Scientist: The target is a bacterial protein containing a TNase-like domain. The site combines a helical face, the strands beside it and nearby loops, and the binder is an 86-residue minibinder.

The target sequence is MYEYRATVDRIVDGDTVDFIVQLGFNISIKIRTRLAGVDTPERGHPDWGSATTLCRELLVEKALANDRNDMSVIIRTSKTGKYGRWIVHIDGVTDKLAERWPYKK

The starting binder is SLSKKEVKYEEMLVVMTIREVIKYMDDYPKERRRLKKAFDAGDYEGSLKQLRKANKKVQDNDLGNLVKEGIGQVNRFIKHKRELAQ

Co-folded model of the target and the binder:
């Protein structure tokens, strides 16, 4: 599992976020990620708005707690292989989202 | 003290929310352009005006709720920033 500094590009759903990930040497990549342990409503569901708002609020809170005014946070990444989607953990964000919107086994 | 950190948090929320609104406004290109112009200029009162105009036109429930949320966030930020400056 690797750690990267990443900036929020787009919040797709409360559990799906596009990040601009800093690789160093002025190299960045855009990746669509799934937040680990979180399963929020899809767009069109009446709770989609509140789930995306909670995700946004937690990401802003995390970035500000680290004195980052650029919406950057530290993400820890792993790959699921099967679905080709990157899974990310974000301390103080994914754990709190999972309290409200846990992924069902 | 506390108010300064809270006003900064509210500003970051405003910035993030307006960016998301702009990203979802493909079906409203004129409204997107006007909102983006005010936002890029750092004009939060202008951004509020354009959000309210967009709110009258947007028919999509998800985008409409996001626009309304942005309106509330900008109002709170402007109010609290003025209070902090006093």
């Amino acid at each position: 599992m690797y750690e990267y500094r990443a900036t929020v590009d787009r919040i797709v759903d409360g559990d799906t976020v596009d990040f601009i990930v800093q690789l160093g040497f002025n190299i960045s990549i855009k990746i669509r990620t799934r937040l680990a342990g979180v399963d929020t409503p899809e767009r069109g569901h009446p709770d989609w708005g509140s789930a995306t708002t909670l995700c946004r609020e937690l990401l802003v809170e995390k970035a500000l707690a680290n004195d980052r005014n650029d919406m950057s946070v530290i993400i820890r990444t792993s790959k699921t292989g099967k679905y080709g989607r990157w899974i990310v953990h974000i301390d103080g964000v994914t754990d709190k989202l999972a309290e409200r919107w846990p992924y069902k086994k | 003290s506390l108010s300064k950190k809270e006003v900064k948090y509210e500003e970051m929320l405003v910035v993030m929310t307006i960016r998301e609104v702009i990203k979802y406004m493909d079906d409203y290109p004129k409204e997107r352009r006007r909102l983006k112009k005010a936002f890029d200029a750092g004009d939060y009162e202008g951004s509020l005006k354009q959000l309210r105009k967009a709110n009258k036109k947007v028919q999509d429930n998800d985008l409409g709720n996001l626009v309304k949320e942005g309106i509330g966030q900008v109002n709170r930020f402007i109010k609290h920033k003025r209070e902090l400056a006093q």

Colleague: All the structures and binding effects here are computed, and none is measured.

Scientist: In the first round, does p.Lys5Arg improve binding?

Colleague: No, predicted binding is neither better nor worse. Lys5, in the binder's first helix, only grazes the target's Leu64. Arginine rests against that leucine, but the binder's Met16 loses contact with the target's Ile11. The starting design remains the current lead.

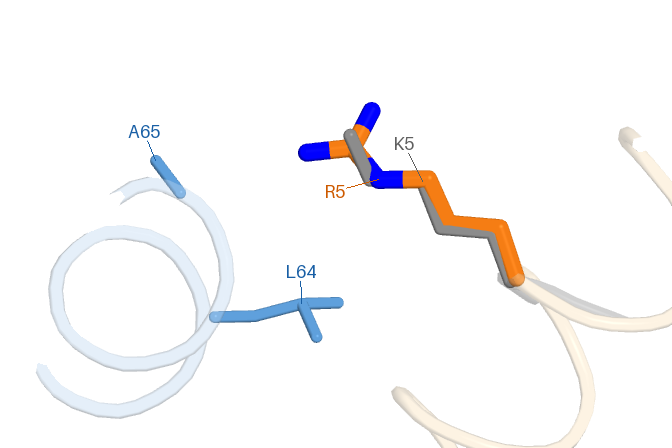
The p.Lys5Arg swap near target Leu64 and Ala65, with the old side chain gray, the new one orange and target residues blue. Only one of the repeated predictions is pictured each time, with dashes for its possible hydrogen bonds; the discussion ignores those that don't recur across predictions.

Scientist: I'm deciding whether to order p.Thr17Leu. Does it bind better or worse?

Colleague: Far worse, by prediction. Thr17, in the first helix, just brushes the target's Arg56, and with leucine there is no reliable model of the complex. So light a contact doesn't explain the drop, though a larger, greasy side chain may crowd the arginine.

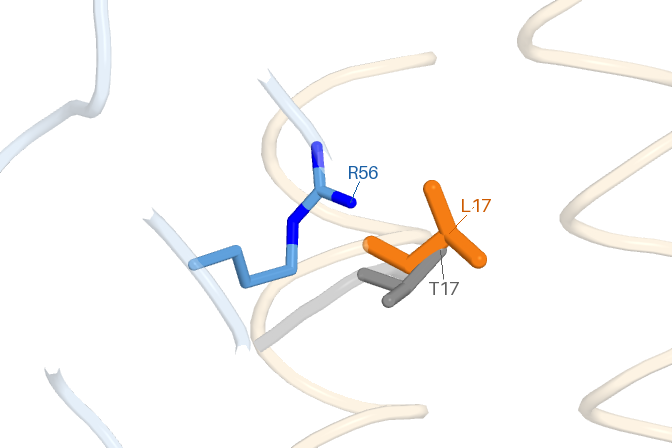
The p.Thr17Leu swap beside target Arg56.

Scientist: Would you call p.Glu20Val a stronger or weaker binder?

Colleague: Much weaker, the prediction says. Glu20, further along that helix, lies against the target's Arg10 and hydrogen bonds to the backbone of Ile11. The valine variant finds no convincing placement, perhaps because a short nonpolar side chain can neither make that bond nor complement the nearby positive charge.

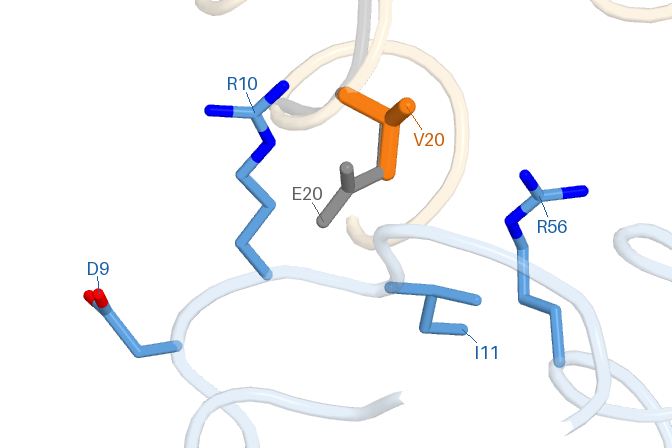
The p.Glu20Val variant laid onto the earlier pose, with target Asp9, Arg10, Ile11 and Arg56.

Scientist: Does p.Asp62Glu hold the target more tightly?

Colleague: Seemingly not; its modelled grip stays similar. Asp62, in the fourth helix, touches the target's Trp48, forms a salt bridge with Arg43 and hydrogen bonds to the Gly44 backbone. Glutamate keeps all but the hydrogen bond. Other contacts reshuffle, with the binder's Glu20 trading the target's Arg10 for Arg56. Retaining the charge may be what matters.

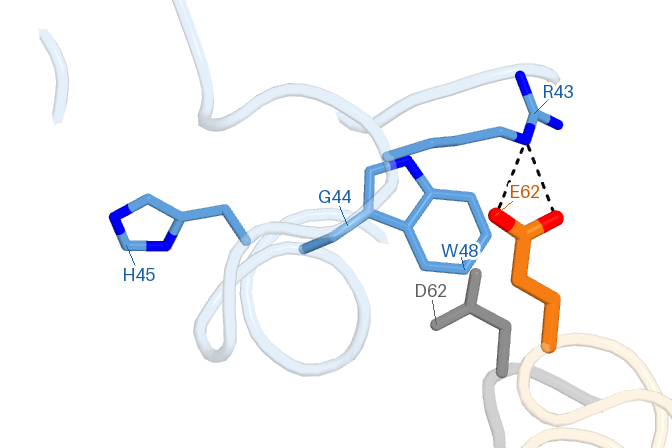
The p.Asp62Glu swap near target Arg43, Gly44 and Trp48.

Scientist: If p.Tyr9Ala were the only difference from the current lead, would binding remain the same?

Colleague: No, it is expected to fall sharply. Tyr9, in the first helix, covers the target's Val60, Glu61 and Leu64. With alanine the binding arrangement becomes uncertain, plausibly because a methyl group cannot reach that surface.

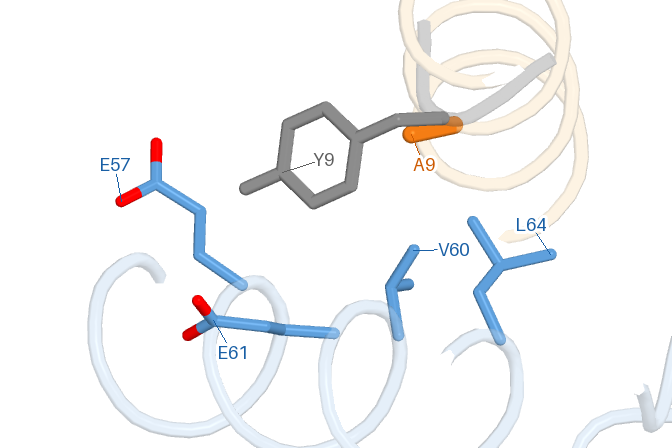
The p.Tyr9Ala swap facing target Val60, Glu61 and Leu64.

Scientist: Would p.Tyr9Lys strengthen the grip?

Colleague: No, it weakens the computed grip. Lysine reaches the same target residues and adds a salt bridge to Glu61. Elsewhere, new polar contacts form, while the binder's Tyr24 loses its hydrogen bond to the target's Ile11 backbone. The contacts don't settle the cause, but a thin, flexible chain may cover this surface less well than a ring.

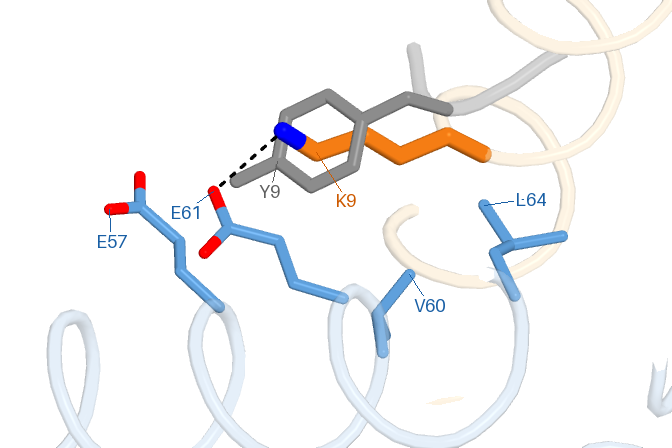
The p.Tyr9Lys swap facing target Val60, Glu61 and Leu64.

Scientist: Is p.Met12Glu an improvement?

Colleague: No, it is a large predicted regression. Met12, in the first helix, nestles against the target's Val60, Leu64 and Asn69. Glutamate leaves no trustworthy complex, probably because burying a charge against this mostly nonpolar patch is costly.

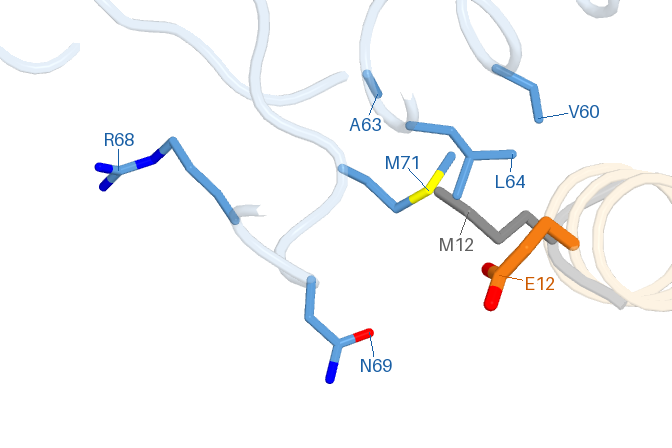
The p.Met12Glu swap near target Val60, Leu64 and Asn69.

Scientist: Suppose I order p.Met12Trp. Does it bind better or worse than the current lead?

Colleague: Far better; predicted binding improves greatly. Tryptophan keeps methionine's partners and also reaches the target's Ala63 and Met71. Its broad ring likely fills the patch more completely. Nearby, the binder's Val15 now meets the target's Met71, and Met16 trades the target's Ile11 for Val60. This becomes the current lead.

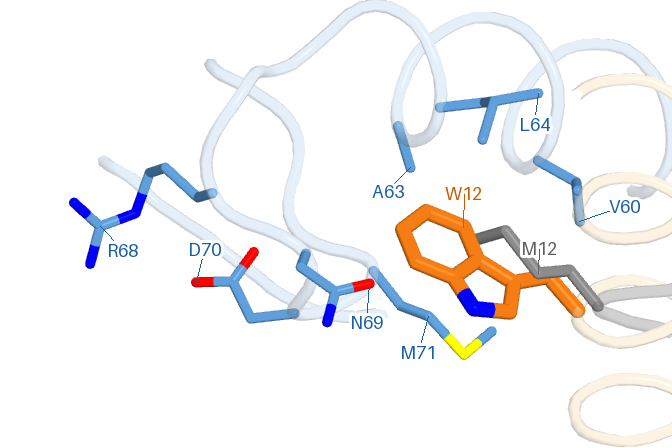
The p.Met12Trp swap among target Val60, Ala63, Leu64, Asn69 and Met71.

Scientist: With p.Lys23Gly added, would you call the result stronger or weaker?

Colleague: Stronger, as modelled. Lys23, in the first helix, leans on the target's Asp9 and Arg10 and forms a salt bridge with Asp9. Glycine retains just a faint touch on Arg10. Meanwhile the binder's Leu13 gains the target's Val60 and Thr17 hydrogen bonds to Arg56, though Glu20 and Tyr24 shed some contacts. Removing a positive charge beside Arg10, or letting the helix settle differently, might outweigh the lost bridge. The current lead now carries Trp12 and Gly23.

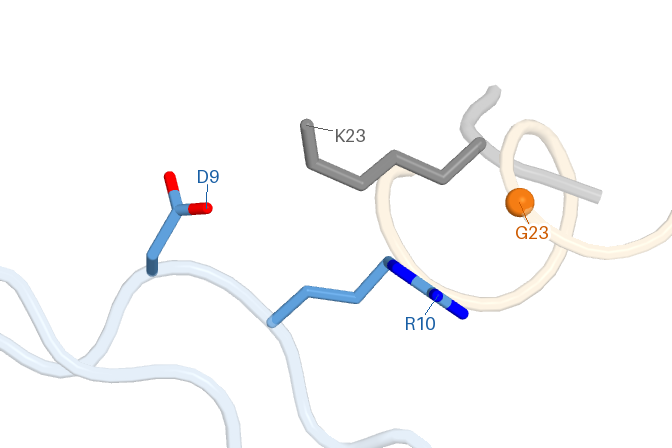
The p.Lys23Gly swap beside target Asp9 and Arg10.

Scientist: Does p.Arg19Lys hold on more tightly?

Colleague: Apparently not; the predicted hold is similar. Arg19, in the first helix, hydrogen bonds to the target backbone at Val8 and Asp9. Lysine loses the Val8 bond but adds a salt bridge to Asp9 and contact with Arg10. It looks like an even trade, and Arg19 stays.

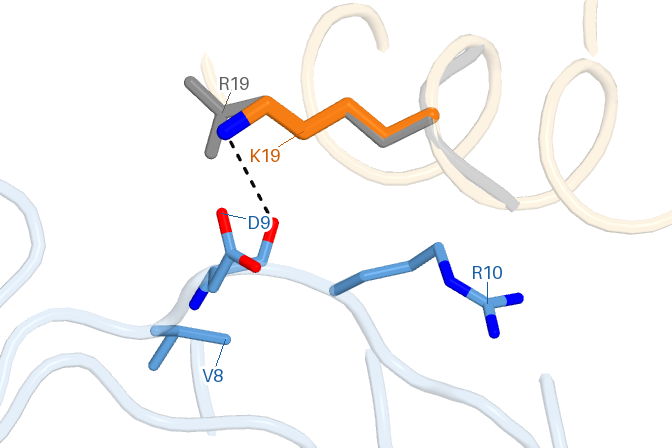
The p.Arg19Lys swap beside target Val8, Asp9 and Arg10.

Scientist: If p.Tyr24Leu were the only change, would binding remain the same?

Colleague: Yes, it is expected to stay about level. Tyr24, in the first helix, now hydrogen bonds to the target's Val12 backbone and rests on Arg43 and Trp48. Leucine keeps only Trp48, while the binder's Asp62 gains packing against Arg43. Nonpolar contact with the tryptophan may be enough here.

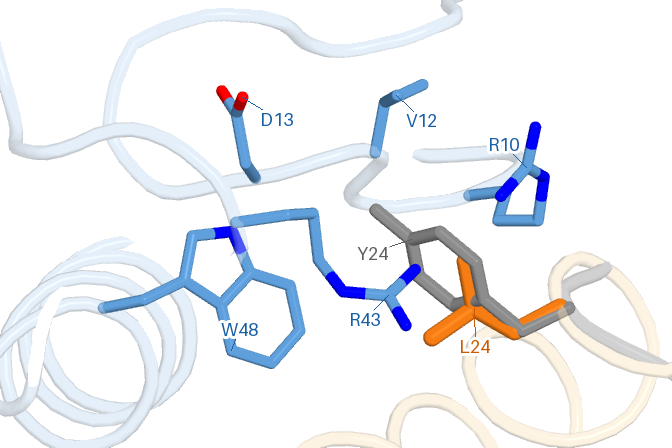
The p.Tyr24Leu swap near target Val12, Arg43 and Trp48.

Scientist: Would p.Lys5Arg strengthen the grip of the current lead?

Colleague: No, computed binding stays roughly where it was. In this background, lysine already lies against the target's Leu64, and arginine simply does the same.

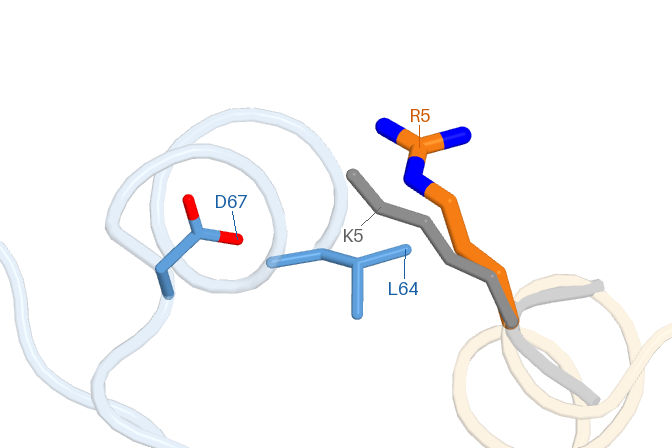
The p.Lys5Arg swap near target Leu64 and Asp67.

Scientist: Does p.Glu20Lys represent an improvement?

Colleague: No, the prediction is a severe regression. In the current lead, Glu20 touches the target's Ile11 and forms a salt bridge with Arg56. Lysine gives no dependable docking, and would presumably repel that arginine. Together with the valine result, this suggests the position needs its acid.

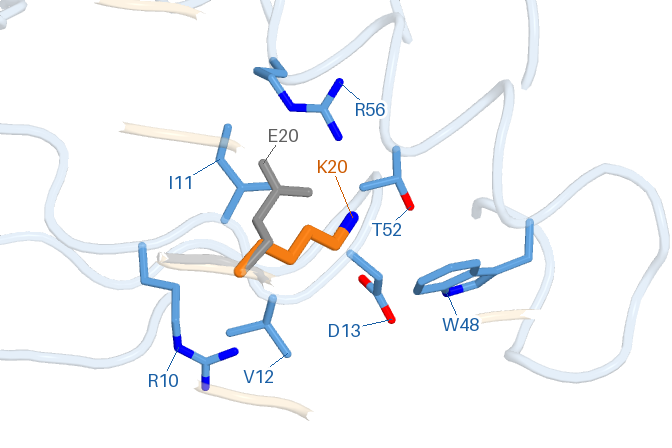
The p.Glu20Lys variant laid onto the earlier pose, with target Arg10, Ile11 and Arg56.

Scientist: What if I order p.Tyr9Arg? Is it better or worse?

Colleague: Neither; it is predicted to bind about the same. Arginine keeps the target's Leu64 but gives up tyrosine's contacts with Val60 and Glu61. Why it is tolerated when lysine was not is unclear. Its flat end may mimic a ring better, or Trp12, absent in the alanine and lysine rounds, may make this position less critical. Tyr9 stays.

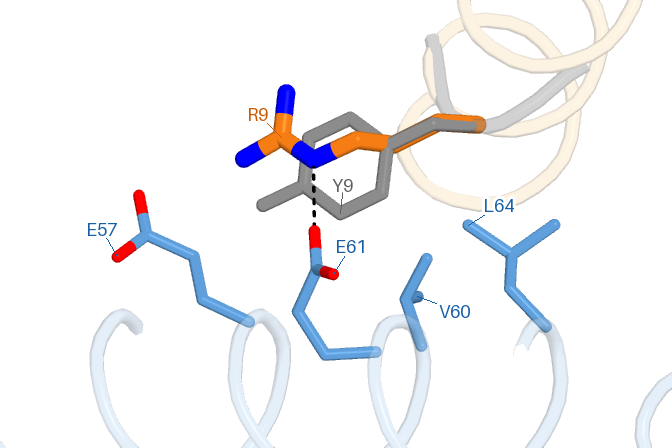
The p.Tyr9Arg swap facing target Val60, Glu61 and Leu64.

Scientist: Would p.Glu69Asp make a stronger or weaker binder?

Colleague: Neither; it is comparable in the model. Glu69, in the fourth helix, hydrogen bonds to the target's Thr53 and pairs with Arg56. The shorter aspartate makes neither bond and only skims Thr53. Those bonds seem to add little, perhaps because the binder's Glu20 also pairs with Arg56.

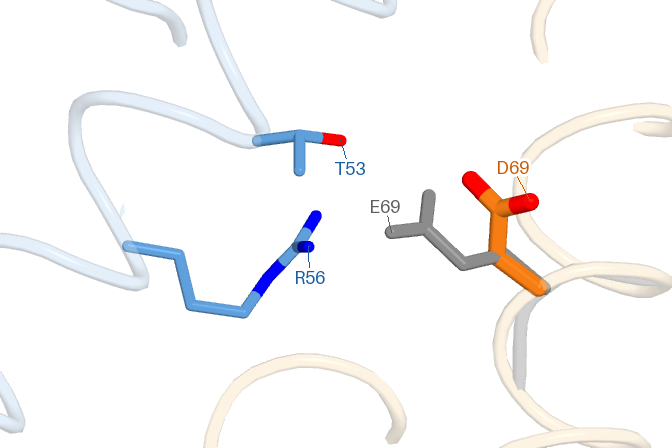
The p.Glu69Asp swap near target Thr53 and Arg56.

Scientist: Does p.Asp60Ser hold the target more tightly?

Colleague: Seemingly not; its predicted grip loosens a great deal. Asp60, in a binder loop, forms a salt bridge with the target's Arg43, which neutral serine hardly contacts. This charge pair appears important, even with the binder's Asp62 also close to that arginine.

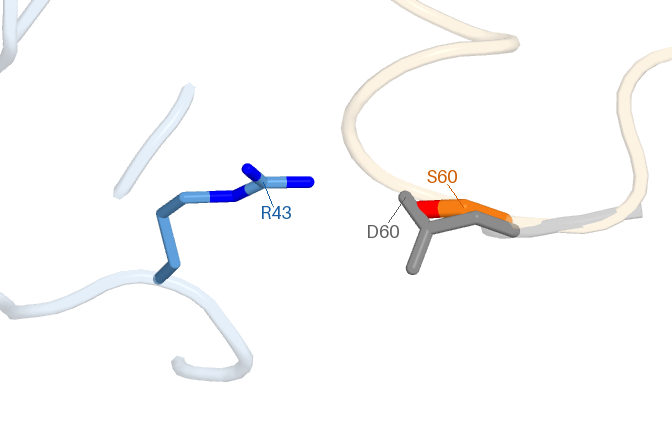
The p.Asp60Ser swap beside target Arg43.

Scientist: Which design is best overall?

Colleague: The one carrying p.Met12Trp/p.Lys23Gly. It is predicted to bind far better than the starting design, and its interface is modelled with confidence.

Its sequence is SLSKKEVKYEEWLVVMTIREVIGYMDDYPKERRRLKKAFDAGDYEGSLKQLRKANKKVQDNDLGNLVKEGIGQVNRFIKHKRELAQ

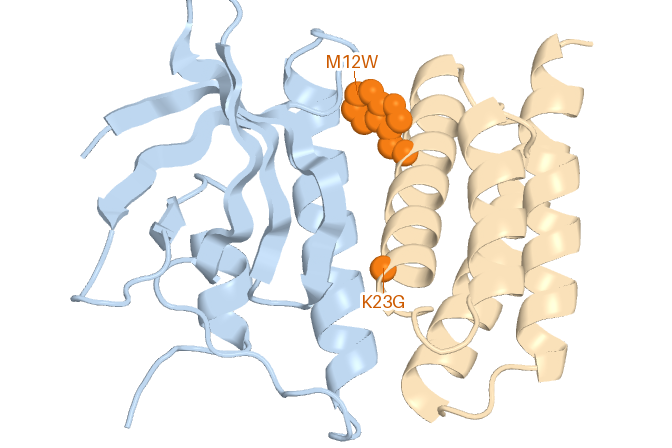
The final complex, with the target pale blue, the binder pale orange and the changes p.Met12Trp/p.Lys23Gly as orange spheres.

Scientist: So what does this target want from a binder?

Colleague: The predictions favor a large aromatic residue at binder position 12, covering the target's patch of Val60, Ala63, Leu64 and Met71. Tyr9, Leu13, Val15 and Met16 of the binder extend that packing, though these last three were never varied. They also favor acids facing the target's arginines: binder Glu20 near Arg56, and Asp60 and either acid at 62 near Arg43. Small side chains do best among those tried at binder positions 17 and 23, threonine and glycine respectively.

Binder positions 5, 19, 24 and 69 tolerate the swaps tried, and position 9 accepts arginine in the final background. The models argue against an acid at 12, leucine at 17, alanine or lysine at 9, and removing the negative charge at 20 or 60. Each salt bridge needs judging separately, since predicted binding falls on losing the one at binder position 60, holds at 69 and rises at 23.